# Side-chain swaps in a nanobody against a bacteriocin immunity protein

The target is a bacteriocin immunity protein from Dialister.

Target sequence: MDSGMYTEREMQCVKEGMGAVRSVLSGTDTEAKRRLLFYLDWYMDPYYKQDISGIKNDLKEILEKVAVSPEEEDIIDEALHLLEGYTDPPYPILAAYWGNLSEKHKPKALYLLQGAG

Starting nanobody, numbered sequentially along the chain: QVQLVETGGGLVQPGGSLRLSCTASGFPFSKARMNWVRQAPGKGLEWLSGISSSGSLTYYADSVKGRFTISRDNAKNTLYLQMNSLQPDDTAVYFCARGAPGLLDLRGGYWGQGTQVTVSS

Predicted starting complex, target first:
Amino acid sequence: MDSGMYTEREMQCVKEGMGAVRSVLSGTDTEAKRRLLFYLDWYMDPYYKQDISGIKNDLKEILEKVAVSPEEEDIIDEALHLLEGYTDPPYPILAAYWGNLSEKHKPKALYLLQGAG
Amino acid sequence: QVQLVETGGGLVQPGGSLRLSCTASGFPFSKARMNWVRQAPGKGLEWLSGISSSGSLTYYADSVKGRFTISRDNAKNTLYLQMNSLQPDDTAVYFCARGAPGLLDLRGGYWGQGTQVTVSS
Repeated sequence: MDSGMYTEREMQCVKEGMGAVRSVLSGTDTEAKRRLLFYLDWYMDPYYKQDISGIKNDLKEILEKVAVSPEEEDIIDEALHLLEGYTDPPYPILAAYWGNLSEKHKPKALYLLQGAG
Repeated sequence: QVQLVETGGGLVQPGGSLRLSCTASGFPFSKARMNWVRQAPGKGLEWLSGISSSGSLTYYADSVKGRFTISRDNAKNTLYLQMNSLQPDDTAVYFCARGAPGLLDLRGGYWGQGTQVTVSS
């Protein structure tokens, strides 16, 4: 067990591939989304030397879609934070749909769109 | 170098409260998932709580859920653990950790010297 913050389900989801990740994060189970984003918060951190180079562009696209979707605030917070910390411009989905974000989240979206990387 | 410094431990009576602080330096704290773990005398490490880099997602071990609250202040590079309803079984050295998941697999993780919490009448 990983420290009680996620289950084998999250590890297996990433292992199955980006289709499975996309399915969870675009689905209807809000707690499953939170758990997977919490796992990704660790998994994407280069400090831990996980080699994500082959999936990074897919993860970026998936996270952009989460950020502009009608999700709960904590999920959007986390998606934007992961984009800021672990991905690089450009952000075409965010650019097209950043107007959907609340006033709380628009500043970080603009920061990302202005080439934070 | 990475430094994590825990403070706020001490001696409390059963039912009491403590607030632990962890000040971080030497890494980008605001981009790191953080954890609290503890080690009771003669026992292994027990993961207690984790918090996402944004602070928006938090999780707790069943043993502390409802009694402990993790939080962070990214502007101050500080992690917190509010501990309420403390019991003698909470006696341990408490560590903050930049965290790999799982107590058995803290590879690449770093943690501080810890702060002693003793719950005793």

All structures and binding effects here are computed, so read them as predictions rather than measurements.

## Round 1: S53R

The CDR2 swap S53R gives a predicted loss against the starting design, which remains the baseline. Serine hydrogen-bonds to target D41 and H81, and its backbone also bonds to D41. The variant cannot be placed reliably, but a long arginine probably fits poorly where a short hydroxyl already reaches its partners.

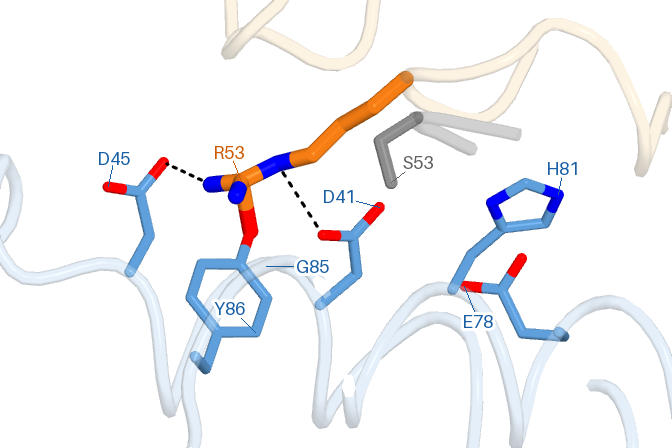
S53R, with the old side chain in gray, the new one in orange, and target residues including D41 and H81 in blue. The close-ups each come from a single predicted structure, whose polar contacts are dashed; only those that persist from model to model count as bonds in the text.

## Round 2: L57T

With L57T in CDR2, predicted binding is much weaker. Leucine lies against R34, L37, F38, D74 and E78 on the target's helices. No dependable binding geometry emerges for threonine, which may be too short and polar to cover this patch.

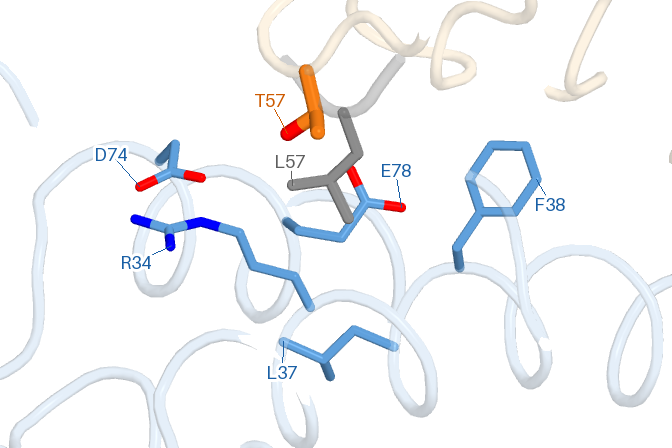
L57T beside target R34, L37, F38, D74 and E78.

## Round 3: G50F

G50F, also in CDR2, is predicted to destabilize the complex severely. Glycine only grazes target F38. Adding a ring might seem a route to aromatic stacking, but the variant's placement is uncertain, and there may simply be no room for one.

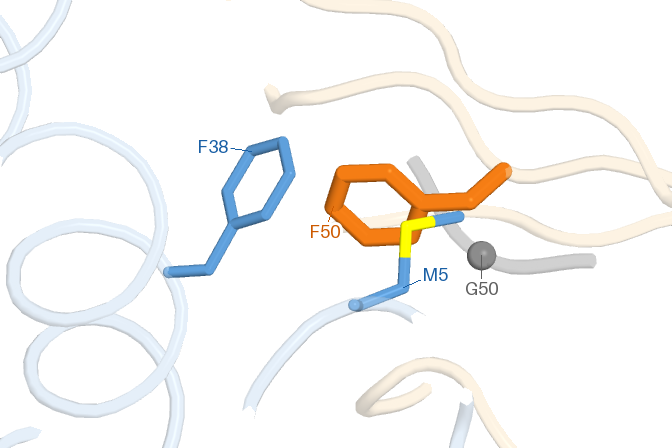
G50F near target M5 and F38.

## Round 4: Y59W

The CDR2 variant Y59W is expected to be a weaker binder. Tyrosine rests on target M5, R35 and F38 and hydrogen-bonds to E31. Tryptophan's contacts cannot be assigned with confidence, though its larger ring system plausibly fits this surface less well.

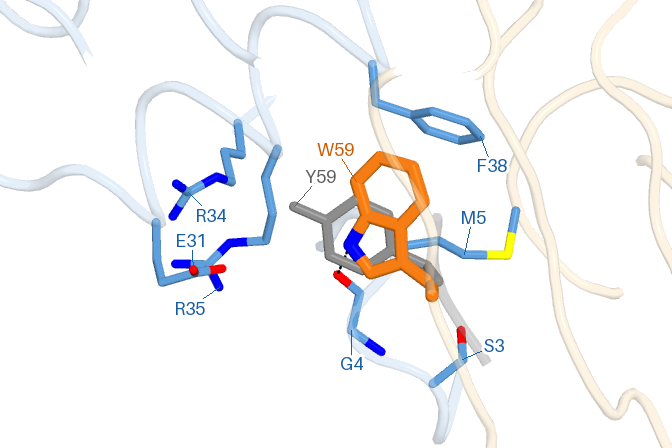
Y59W with target M5, E31, R35 and F38.

## Round 5: S52E

A large predicted loss follows the CDR2 swap S52E. Serine touches target F38 and hydrogen-bonds to E78. The variant has no trustworthy model, but glutamate would replace a hydrogen-bond donor with a larger, negative group that E78 is likely to repel.

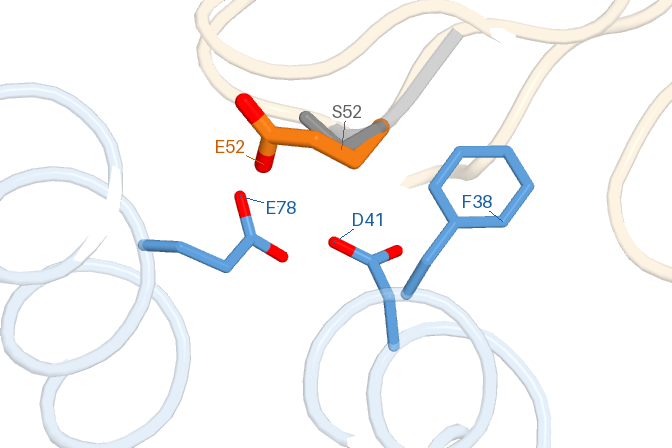
S52E laid onto the baseline's pose, with target F38, D41 and E78.

## Round 6: R98H

In CDR3, R98H is predicted to be strongly deleterious. Arginine forms a salt bridge with target D45 and leans on Y47. Histidine is shorter and mostly uncharged at neutral pH, so it probably cannot sustain that bridge, although its position is unresolved.

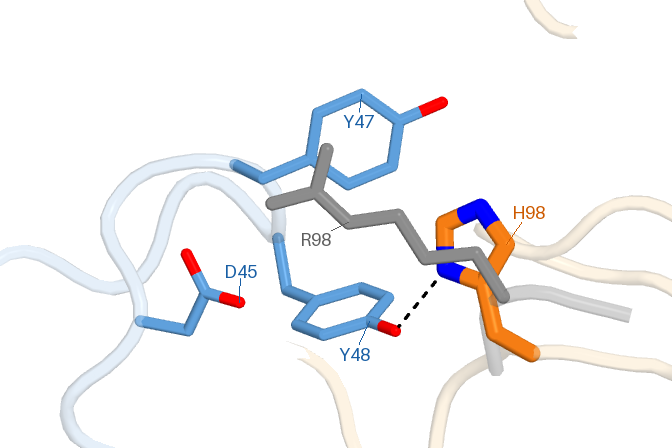
R98H alongside target D45, Y47 and Y48.

## Round 7: L103P

The CDR3 swap L103P brings a predicted gain and enters the baseline. Leucine has no consistent contact with the target, whereas proline sits against target S3. Proline also restricts the backbone, so the benefit could come from the new contact, a steadier loop or both.

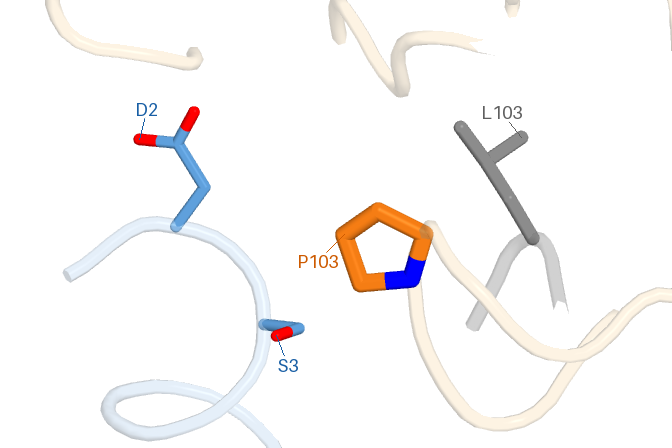
L103P near target D2 and S3.

## Round 8: Y59F

Predicted binding is weaker with Y59F in CDR2, so the baseline keeps tyrosine. Removing the hydroxyl removes hydrogen bonds to target E31 and the backbone of R35. The ring still meets target R35 and F38 and adds R34, while binder P101 loses contact with target W42. In this background, the added packing apparently does not repay those losses.

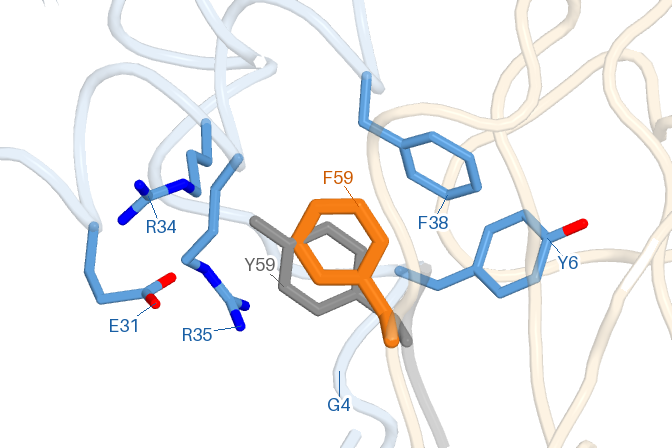
Y59F among target E31, R34, R35 and F38.

## Round 9: R33I

R33I in CDR1 is predicted to stabilize the complex and is carried forward with L103P. Arginine contacts target F38 and D41 and hydrogen-bonds to the F38 backbone. Isoleucine gives up that bond, keeps the packing and adds target W42. A compact hydrophobic side chain seems to suit this aromatic patch better than a flexible, charged one that is costly to bury.

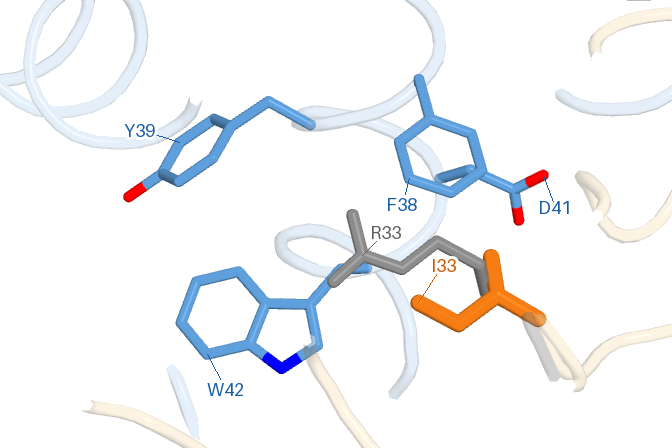
R33I with target F38, Y39, D41 and W42.

## Round 10: L104M

L104M in CDR3 is predicted to be neutral, leaving the baseline unchanged. Neither leucine nor methionine makes a lasting contact with the target, which may be why exchanging these similar hydrophobic residues matters so little.

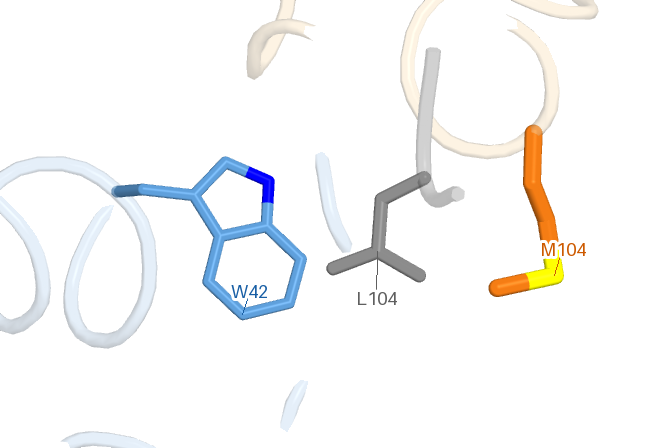
L104M shown with target W42.

## Round 11: L57K

The CDR2 variant L57K is expected to be a much weaker binder. Leucine's target neighbors include acidic D74 and E78, which might attract lysine, but also hydrophobic L37 and F38 and positive R34. The variant cannot be positioned reliably. Taken with L57T, the result suggests that this site needs leucine's nonpolar bulk.

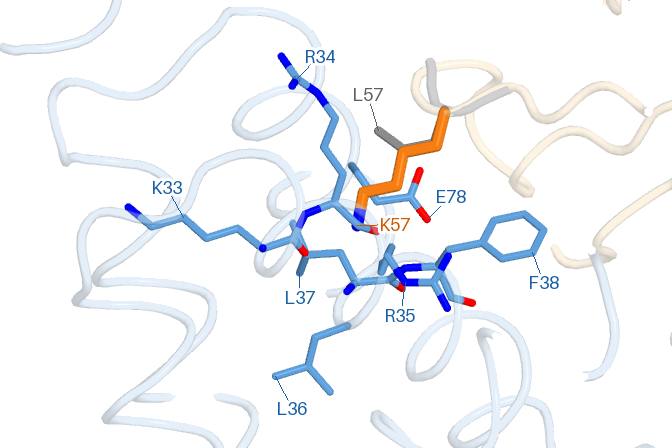
L57K laid onto the baseline's pose, with target R34, L37, F38 and E78.

## Round 12: S56Y

S56Y in CDR2 produces a large predicted loss. Serine nestles against target D74 and D77 and hydrogen-bonds to D77. Tyrosine still touches D77 but loses both the bond and the D74 contact. Its ring probably holds the hydroxyl too far out to do serine's job.

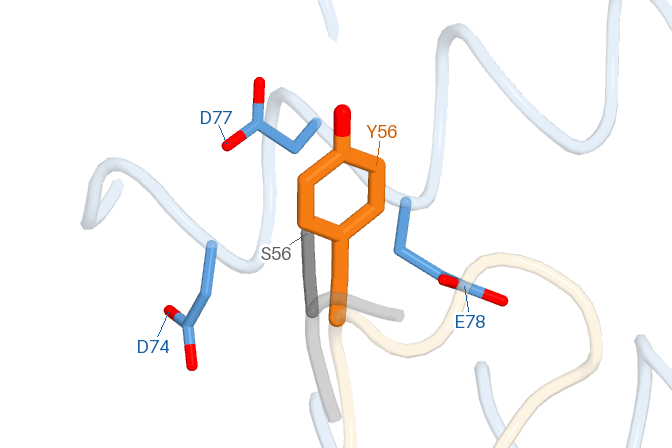
S56Y beside target D74, D77 and E78.

## Round 13: Y59F

On the baseline carrying L103P and R33I, Y59F is predicted to be beneficial and is kept. Phenylalanine again loses the bond to target E31, retains R35 and F38, and adds R34. Elsewhere, binder I33 gains target Y6, while binder W47 and L57 lose target S3 and F38, respectively.

The same swap gives a predicted loss in round 8, and the backgrounds differ only by R33I. With I33 present, tyrosine already lacks its bond to the target R35 backbone, so removing the hydroxyl may cost less. A rejected swap can be worth retesting once another residue changes.

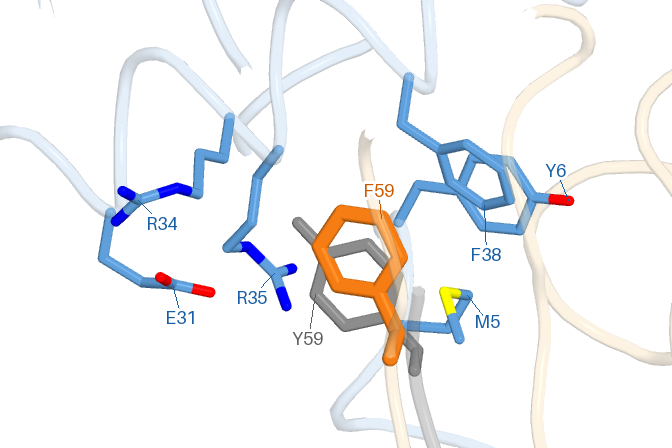
Y59F with target Y6, E31, R34, R35 and F38.

## Round 14: S53M

With S53M in CDR2, predicted binding is far weaker. Methionine keeps the backbone bond to target D41 and packs against D41, H81, L82 and Y86, but serine's side-chain bonds to D41 and H81 vanish. Binder S30 also loses its backbone bond to target H81, and binder S54 its packing against target E78, although binder W47 regains target S3. Together with S53R, this suggests that bulk cannot replace a well-placed hydroxyl.

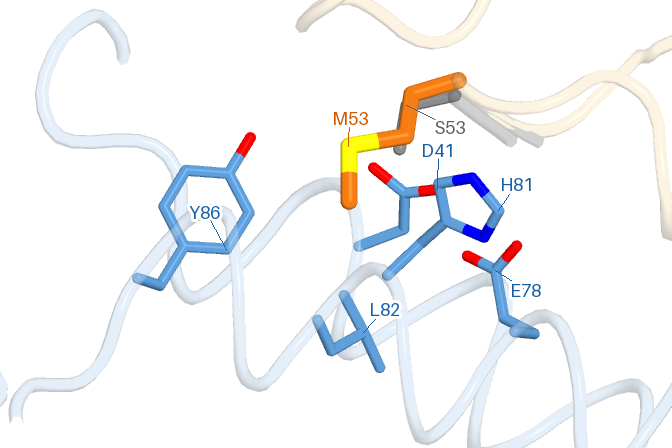
S53M among target D41, H81, L82 and Y86.

## Round 15: S54N

S54N in CDR2 is predicted to destabilize the complex greatly. Serine hydrogen-bonds to target E78 and touches both E78 and H81, while asparagine retains only H81. The nanobody shifts, binder S30 and K31 lose their backbone bonds to target H81 and Y86, and binder I33 leaves target Y6. Even a modestly larger polar group appears enough to unsettle CDR1.

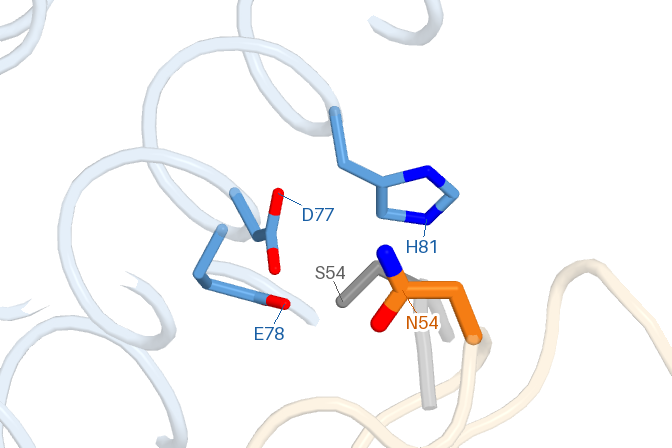
S54N near target D77, E78 and H81.

## Round 16: S56D

The CDR2 swap S56D is predicted to be highly deleterious. Aspartate still touches target D77 but loses serine's bond to it and the D74 contact. Its negative charge sits close to target D77 and E78, making repulsion a likely cause. Binder L57 regains target F38, while binder I33 and S54 lose packing against target Y6 and E78, respectively.

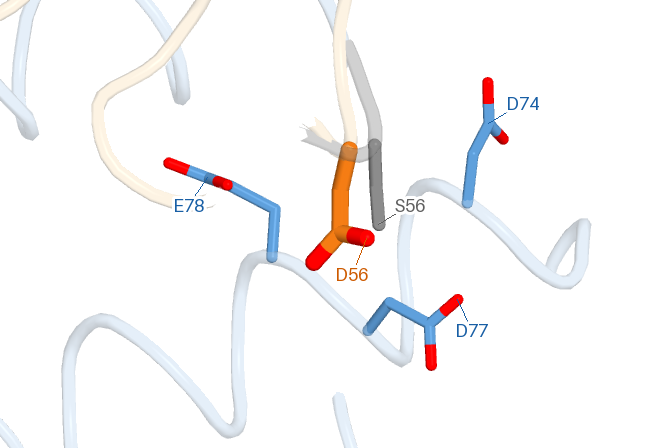
S56D alongside target D74, D77 and E78.

## The design with R33I, Y59F and L103P

The best design carries R33I, Y59F and L103P. It is expected to be a much stronger binder than the starting nanobody, and its interface is modeled with confidence.

Final sequence: QVQLVETGGGLVQPGGSLRLSCTASGFPFSKAIMNWVRQAPGKGLEWLSGISSSGSLTFYADSVKGRFTISRDNAKNTLYLQMNSLQPDDTAVYFCARGAPGPLDLRGGYWGQGTQVTVSS

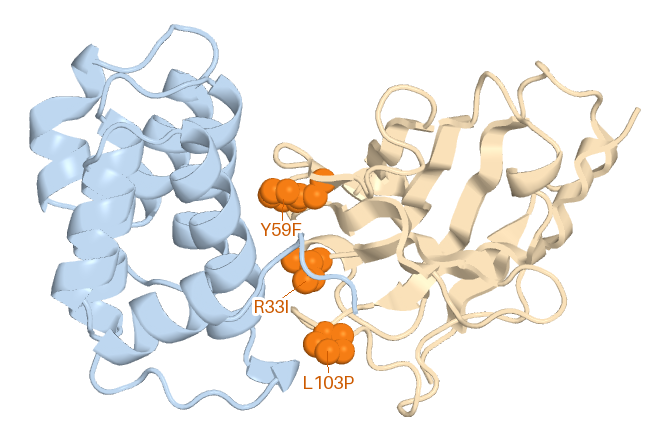
The whole final complex, with the target in pale blue, the binder in pale orange and the side chains that differ from the start as orange spheres.

## What this target wants from a binder

The predictions favor small hydrogen-bond donors in CDR2. Binder S52, S53, S54 and S56 engage a largely acidic target surface formed by D41, D77, E78 and H81, and every replacement tried there, whether charged, bulky or an amide, gives a predicted loss. They also favor glycine over a ring at binder position 50, nonpolar leucine at 57, and arginine at 98 to pair with target D45.

Around target F38, the models prefer hydrophobic packing: isoleucine at binder position 33 and, once that is present, phenylalanine at 59. In CDR3, proline is favored at 103, while 104 accepts leucine or methionine.

Backbone bonds from binder S30, K31 and G99, along with contacts from W47, A100, P101 and Y110, complete the modeled interface, though no swap tests them directly. Overall, the predictions argue against crowding CDR2, adding acids beside the target's own, or giving up the salt bridge.